# Editing a minibinder against a GNAT family acetyltransferase

The target was a GNAT family acetyltransferase from Halobacillus.

Target sequence: MNLFKISPAKLHVADSILRLQFLSYQVEAAIVGFPDLPPCEDTVTSIMESGETFIGAYIGADLVGAISYKIEDNYIDIYRLMVHPEHFRKGIGQSLLRNVIGTYPSKHSYVFTGSENTPAINLYTSHGFHPTHEKEVTPGMFLTRLERSTSEAN

Starting binder sequence: MKTAVSTDAELKKVIEKLEEALDRKAAKFFRLVQNGASKEKLKEFASFIESLQEVYEMSKKQLQ

In silico complex, binder last:
Amino acid sequence: MNLFKISPAKLHVADSILRLQFLSYQVEAAIVGFPDLPPCEDTVTSIMESGETFIGAYIGADLVGAISYKIEDNYIDIYRLMVHPEHFRKGIGQSLLRNVIGTYPSKHSYVFTGSENTPAINLYTSHGFHPTHEKEVTPGMFLTRLERSTSEAN
Amino acid sequence: MKTAVSTDAELKKVIEKLEEALDRKAAKFFRLVQNGASKEKLKEFASFIESLQEVYEMSKKQLQ
């Protein structure tokens, strides 16, 4: 498995990200009990124009995972973390997260995830993130904000 | 959008959730039939179920 910074501005890259997102989102939707297929209005174009930085995980030519984020001052805002369902339990999510937080050792990070998305919450908390608060986004559906602070921020 | 499944226990729980989602979609399909939904709408909904079934099979293979 190899990690690369990938450019969503390239059509074939954005297309592969969208296909990965379609598969991984169905798992997340099932975990949190969301009844409909993706609320995301993402298209190839919206990914190309997202302004997010992407790290892709590859096995050969196949994109099997991706993480996306934006950098704002002293913070990493993590937007997406996706793993292909055929490649669960191979440490792909862990590798992607460690790559991002390790690239910016002086920066804090935060992420929102479904409050019932226990696998994602476990991944973040095992890497120094802690829950800060919950936010109800629709009746009965909550997001948990998790935050990681760096000791170097003193 | 966060999907990372790291342990056997987490994967088994994910598979249970996918089964529950498939059951809910099947029940909704039958309600659409009972309510006289168009042939085109039924085909569209069946394709959503088929896609979810594929994700379930992909995930289940990882228990081996």
């Amino acid at each position: 498995m190899n990690l690369f910074k990938i450019s969503p501005a390239k059509l074939h890259v954005a297309d592969s990200i969208l296909r990965l997102q379609f598969l991984s989102y169905q798992v997340e939707a099932a975990i949190v009990g969301f009844p409909d297929l993706p609320p995301c209005e993402d298209t190839v174009t919206s990914i190309m124009e997202s302004g997010e930085t992407f790290i892709g995980a590859y096995i050969g030519a196949d994109l099997v995972g991706a993480i996306s984020y934006k950098i704002e001052d002293n913070y990493i805002d993590i937007y997406r973390l996706m793993v292909h369902p055929e490649h669960f339990r191979k440490g792909i999510g862990q590798s992607l997260l460690r790559n991002v937080i390790g690239t910016y050792p002086s920066k804090h990070s935060y992420v929102f995830t479904g409050s019932e998305n226990t696998p994602a919450i476990n991944l973040y908390t095992s890497h120094g993130f802690h829950p800060t608060h919950e936010k109800e986004v629709t009746p009965g559906m909550f997001l948990t904000r998790l935050e990681r602070s760096t000791s170097e921020a003193n | 959008m966060k999907t990372a499944v790291s342990t056997d226990a987490e994967l088994k729980k994910v598979i249970e959730k996918l089964e529950e989602a498939l059951d809910r979609k099947a029940a909704k399909f039958f309600r659409l039939v009972q309510n006289g939904a168009s042939k085109e709408k039924l085909k569209e909904f069946a394709s959503f179920i088929e896609s979810l079934q594929e994700v379930y099979e992909m995930s289940k293979k990882q228990l081996q």

All structures and binding changes below were computed predictions, not measurements.

## Round 1: M1N and D8W

The M1N/D8W variant was predicted to lose a great deal of affinity. In the starting binder, Met1 on the N-terminal strand lay against target Gln21, Tyr25 and Met82, while Asp8 in helix 1 formed a salt bridge with target Arg89. The variant could not be placed reliably, so its contacts were unknown. Losing either the hydrophobic side chain or the charge pair may have been responsible. The starting design remained the incumbent.

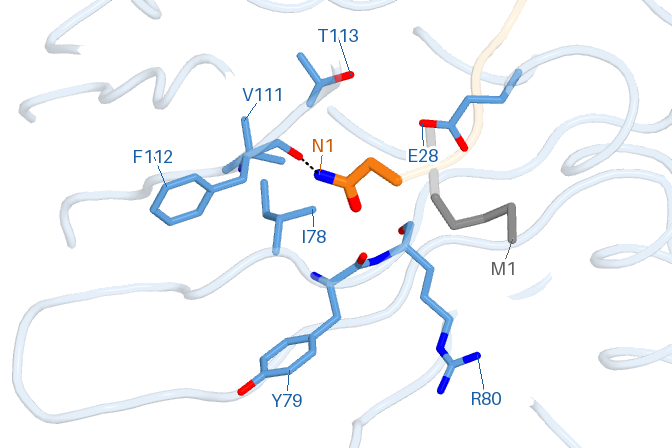
M1N near target Glu28, Tyr79, Arg80 and Phe112, with the old side chain in gray, the new one in orange and target residues in blue. Only one of the repeated predictions is pictured each time, with dashes for its possible hydrogen bonds; the text counts only contacts that most of the models share.

## Round 2: L11A and K25L

With L11A and K25L, both in helix 1, the binder was expected to bind far worse. Leu11 had rested on target Arg89, and Lys25 had hydrogen-bonded to the backbone of target Pro35. Alanine offers less packing surface, and a leucine side chain cannot donate a hydrogen bond, but no dependable complex emerged to show which mattered. Neither edit was kept.

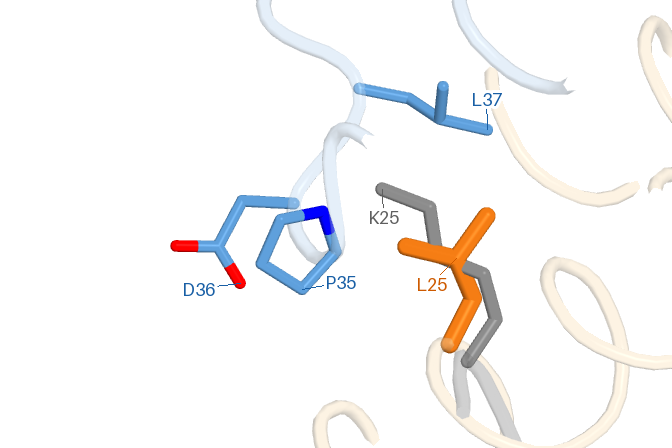
K25L beside target Pro35, Asp36 and Leu37.

## Round 3: V14F

The computed effect of V14F on binding was strongly negative. Val14 in helix 1 had sat against target Ile31. The variant's position on the target was uncertain, so crowding by the larger aromatic ring was only an inference, although the loss belonged to this edit alone. The incumbent kept valine.

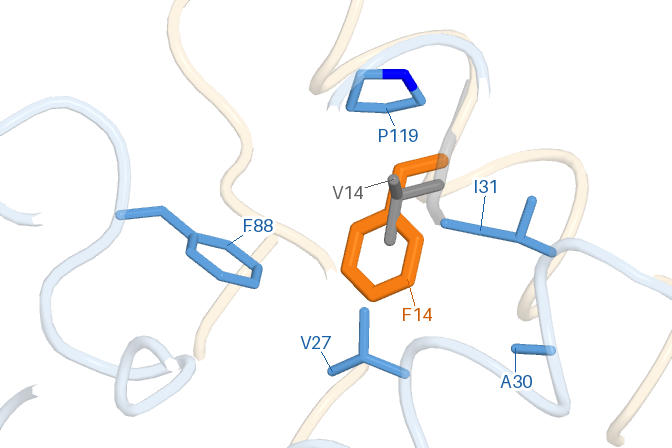
V14F among target Val27, Ala30, Ile31, Phe88 and Pro119.

## Round 4: V5W and K17F

Engineering in V5W and K17F made the binder a much looser predicted partner. Val5, in the loop after the strand, had touched target Phe88 and shared a backbone hydrogen bond with Arg89. Binder Lys17 in helix 1 had lain across target Ala30 and Ile31. Either aromatic replacement may have been too bulky, but there was no trustworthy arrangement to inspect. Both were dropped.

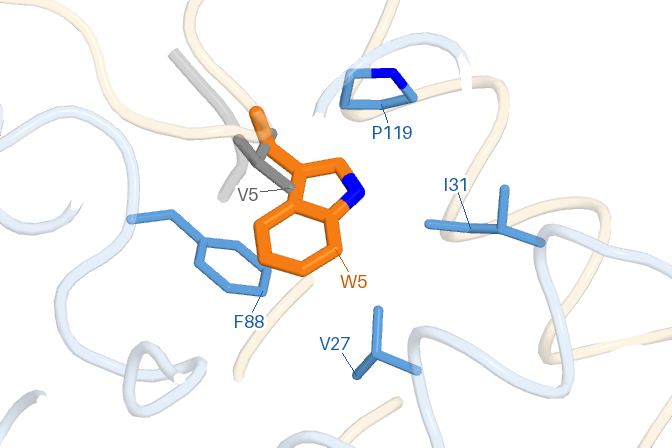
V5W with target Val27, Ile31, Phe88 and Pro119.

## Round 5: K2R and L11V

A large loss of affinity was predicted for K2R with L11V. On the binder's strand, Lys2 had hydrogen-bonded to the backbones of target Tyr79 and Phe112 and nestled against Val111 and Thr113. Arginine preserved the charge in a wider group, while valine shortened the side chain facing target Arg89. No credible binding geometry was found, and the two effects could not be separated. The incumbent stood.

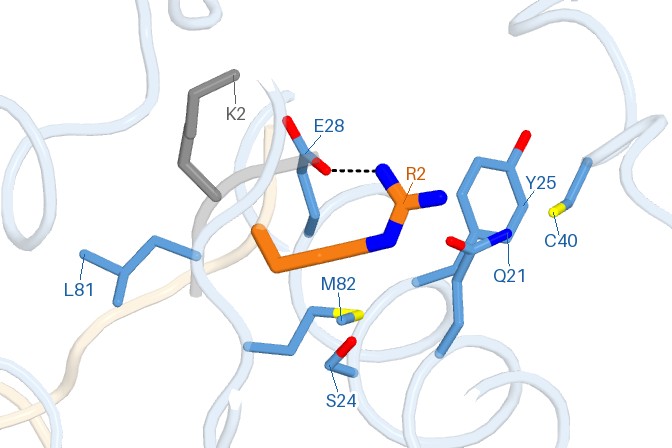
K2R shown with target Gln21, Ser24, Tyr25, Glu28 and Met82.

## Round 6: K2H

The K2H variant was modelled as binding better, and it became the incumbent. His2 kept the backbone hydrogen bonds to target Glu28 and Asn117, the bond to the Phe112 backbone and the contact with Thr113. It gave up target Tyr79 and Val111, but packed against Arg80 and Tyr124 and hydrogen-bonded to the latter. A compact ring offering both a flat face and polar nitrogens apparently suited this site better than a flexible amine.

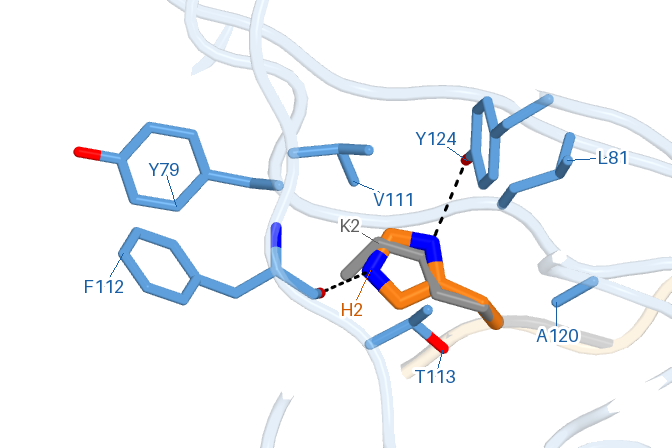
K2H among target Tyr79, Val111, Phe112, Thr113 and Tyr124.

## Round 7: S6E and M58A

Together, S6E and M58A had a negative predicted effect on binding. The binder's loop residue Ser6 had only grazed target Arg89, whereas Glu6 hydrogen-bonded to the backbones of target Gly91, Gly93 and Gln94. In helix 2, Met58 had covered target Leu23, His84, Pro85 and Glu86, but Ala58 reached only Glu86. Binder Thr3 also lost its backbone bond to target Val83, and binder Lys25 lost contact with target Pro35. These losses plausibly outweighed the new polar contacts, and the pair was discarded.

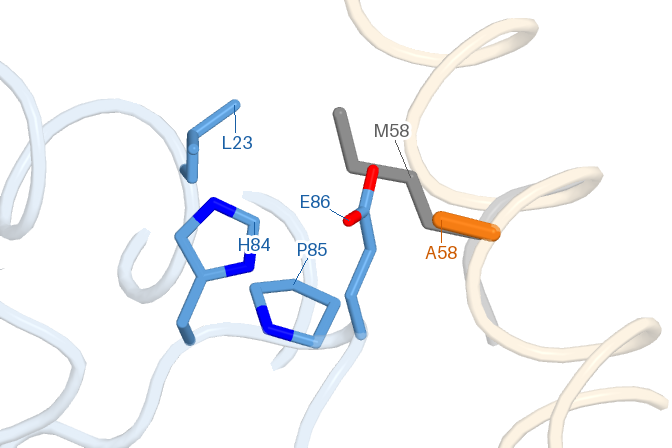
M58A facing target Leu23, His84, Pro85 and Glu86.

## Round 8: K17R and L52T

With K17R and L52T built in, the binder was expected to be a looser partner. Arg17 still touched target Ala30 but exchanged packing on Ile31 for a hydrogen bond to its backbone. Thr52 in helix 2 kept leucine's backbone bond to target Gln26 and added one from its side chain. Elsewhere, the bonds from binder Thr3 and Lys25 to target Val83 and Pro35 again disappeared, which may have offset the local gains. The K2H design remained the incumbent.

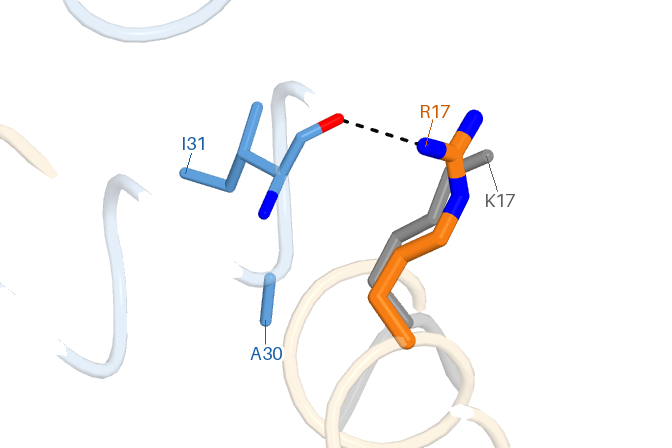
K17R next to target Ala30 and Ile31.

## Round 9: E10D and Q62A

The E10D/Q62A variant was predicted to gain affinity, and both edits were carried forward. Asp10 in helix 1 did what glutamate had done, touching target Pro119 and hydrogen-bonding to Asn122. Near the end of helix 2, Ala62 lost glutamine's bond to the target Glu86 backbone but still packed there, kept its backbone bond to Arg89 and added contact with Phe88. Binder Lys61 gained a salt bridge with target Glu86, while binder Ala4 and Leu11 met target Leu81 and Phe88, respectively. Shorter side chains may have allowed closer seating, though neither edit was tested alone.

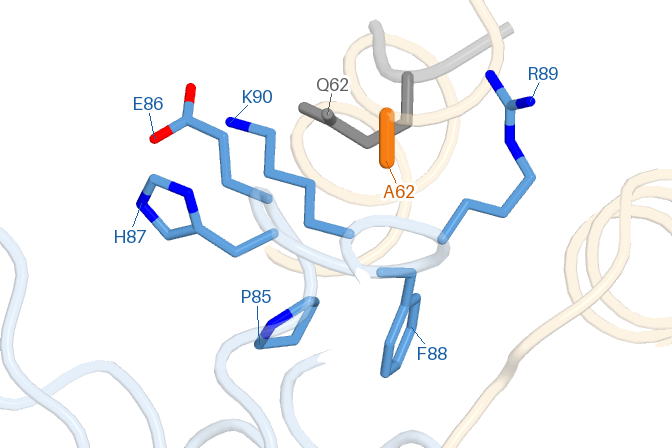
Q62A beside the target loop from Pro85 to Lys90.

## Round 10: M1I and L52G

The M1I/L52G variant was computed to bind far worse. Ile1 retained methionine's contacts and added target Ser24, and Gly52 retained the backbone bond to target Gln26. Binder Lys28 lost a salt bridge with target Asp36, but the contacts did little to explain so large a drop. Glycine could have destabilized helix 2, or branched isoleucine could have fitted less comfortably. Neither was retained.

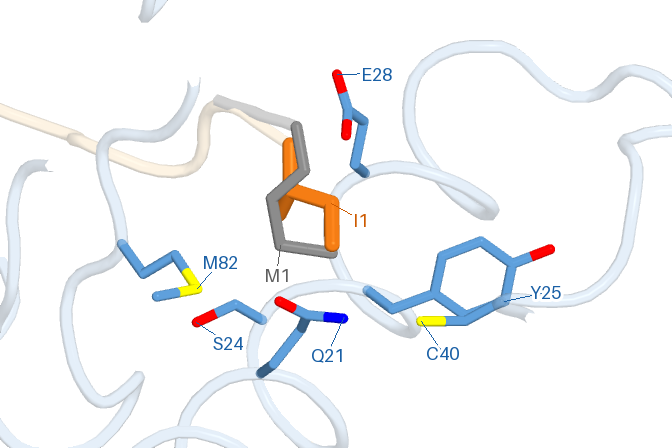
M1I among target Gln21, Ser24, Tyr25 and Met82.

## Round 11: T3V and K13W

The modelled effect of T3V with K13W was positive, and this variant became the incumbent. On the strand, Val3 gave up threonine's hydrogen bond to the target Ser24 backbone but kept the backbone pairing with Leu81 and Val83. It packed against target Glu28 as well as Ser24, Val27 and Phe88. In helix 1, Lys13 had made no lasting contact, whereas Trp13 spread over target Ile31, Thr118 and Pro119.

Binder Val14 let go of target Ile31, and binder Ala21 replaced Lys17 against target Ala30. Burial of the broad indole ring was an appealing explanation, but valine may have contributed too.

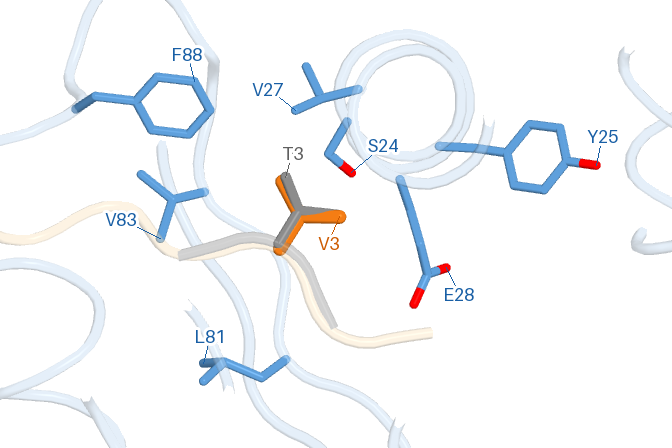
T3V surrounded by target Ser24, Val27, Glu28, Leu81, Val83 and Phe88.

## Round 12: A4R and W13M

Introducing A4R and W13M gave a much looser partner in the prediction. In the binder's loop, Arg4 traded alanine's contact with target Leu81 for Val83, Gly93 and Leu123, putting a charged residue among largely nonpolar neighbors. Met13 held only target Pro119 from the patch tryptophan had covered, and binder Asp10 lost its bond to target Asn122. Either the charge or the reduced coverage could have been costly. The incumbent was unchanged.

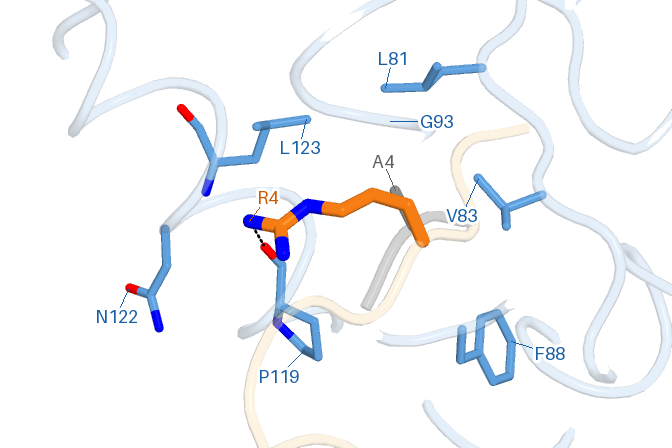
A4R near target Leu81, Val83, Gly93 and Leu123.

## Round 13: L18I

The L18I variant was expected to keep about the incumbent's affinity. Leu18 in helix 1 had packed against target Ala30, while Ile18 merely brushed Val27 and Ala30. That contact therefore seemed to contribute little. Leucine stayed.

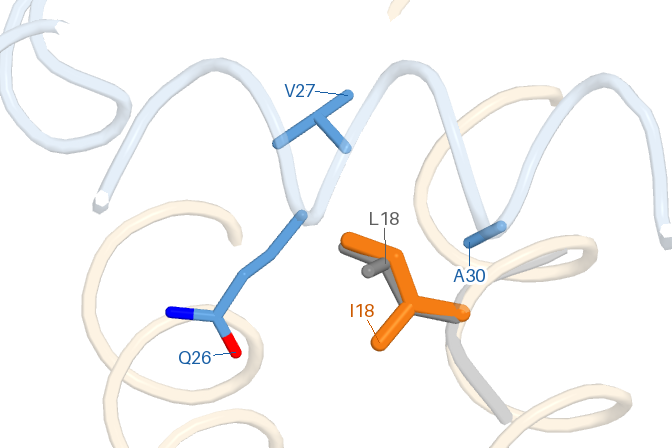
L18I opposite target Gln26, Val27 and Ala30.

## Round 14: V3L and L11F

With V3L and L11F, predicted binding was worse. Leu3 preserved the strand's backbone bonds but lost target Glu28, and Phe11 touched target Phe88 and Arg89 just as leucine had. Binder Met1 and Asp8 lost packing on target Glu28 and Arg89, respectively, although new contacts appeared, including binder Ser59 with target Phe88. The extra bulk may have shifted the fit. Both edits were set aside.

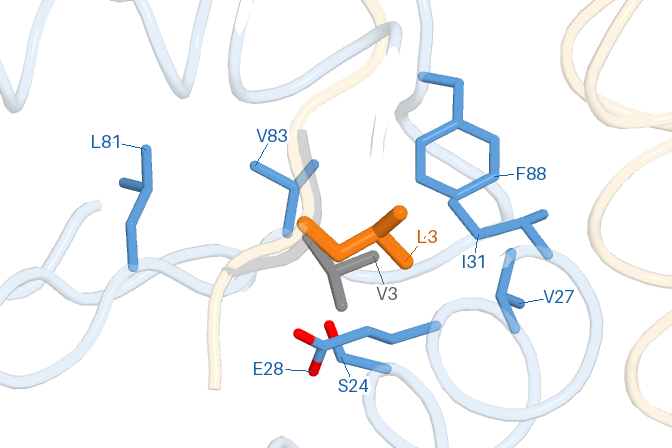
V3L with target Ser24, Val27, Glu28 and Phe88.

## Round 15: V3Y and K61N

V3Y with K61N had a strongly negative computed effect. Tyr3 kept the backbone pairing but, like leucine, lost target Glu28. Asn61 in helix 2 scarcely reached target Glu86, and lysine's salt bridge was gone. Hydrogen bonds also vanished from binder His2 to target Glu28, and from binder Ser51 and Leu52 to target Gln26. An oversized ring and a missing charge were both plausible causes. The incumbent stood.

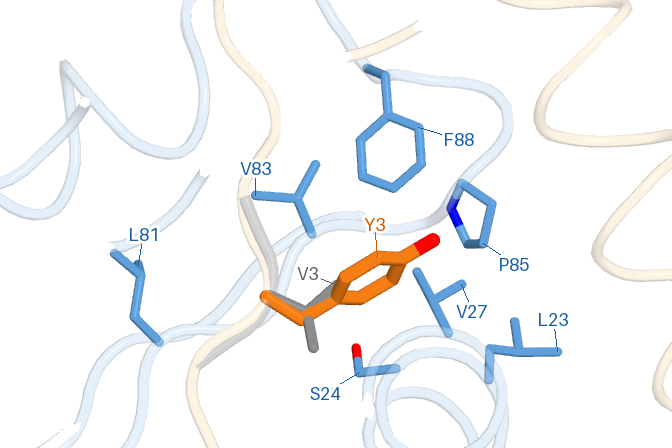
V3Y among target Leu23, Ser24, Val27, Val83 and Phe88.

## Round 16: L11D and A62E

Once L11D and A62E were introduced, the binder was predicted to be a far looser partner. Leu11 had packed against target Phe88 and Arg89, and binder Ala62 against target Glu86 and Phe88. Asp11 may have been costly to bury, and Glu62 may have been repelled by target Glu86, but the complex was too uncertain to check either idea. Neither edit was adopted.

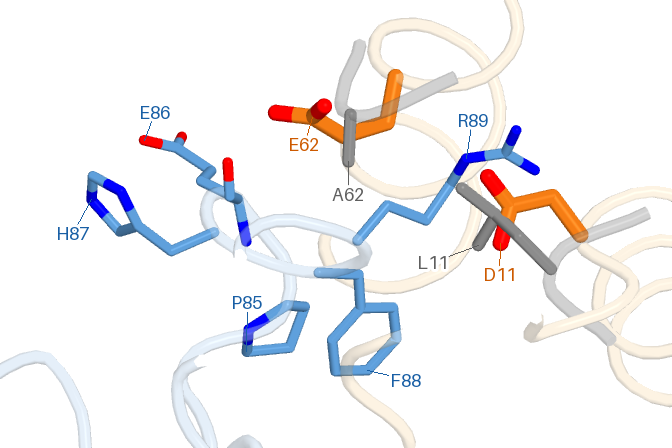
A62E and L11D around the target loop from Pro85 to Arg89.

## The final design

The best design was the incumbent from round 11, carrying K2H, T3V, E10D, K13W and Q62A. It was predicted to bind far better than the start, and its interface was modelled with confidence.

Final binder sequence: MHVAVSTDADLKWVIEKLEEALDRKAAKFFRLVQNGASKEKLKEFASFIESLQEVYEMSKKALQ

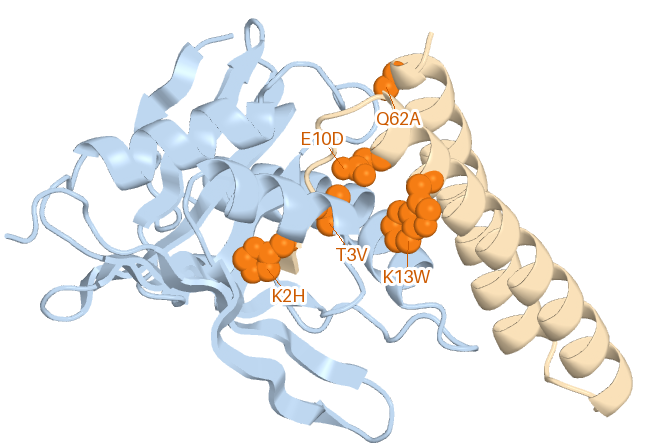
The whole final complex, with the target in pale blue, the binder in pale orange and side chains that differ from the start as orange spheres.

## What the target wanted from a binder

The predictions favored an N-terminal strand paired through its backbone with target Leu81 and Val83. Along it, the best design placed methionine at position 1 against target Tyr25 and Met82, histidine at 2 bonded to target Tyr124 and the Phe112 backbone, and compact valine at 3 against target Val27 and Phe88. Histidine was the only gain traced to a single edit.

In helix 1, the favored combination had tryptophan at 13 over target Ile31, Thr118 and Pro119, leucine at 11 against target Phe88, and aspartates at 8 and 10 engaging target Arg89 and Asn122. In helix 2, Ser51 and the Leu52 backbone bonded to target Gln26, while the binder's hydrophobic Val55 and Met58 covered target Leu23 and Pro85. A positive charge at 61 and a small residue at 62 sat beside target Glu86.

The predictions argued most directly against phenylalanine at binder position 14. Paired edits also suggested, less certainly, avoiding larger residues at 3 to 5, replacement of Leu11, smaller side chains at 13 or 58, glycine at 52, an acid at 62, and removal of the salt bridges at 8 and 61. Added hydrogen bonds did not by themselves ensure better predicted binding, and the favored designs combined them with close packing and intact strand pairing.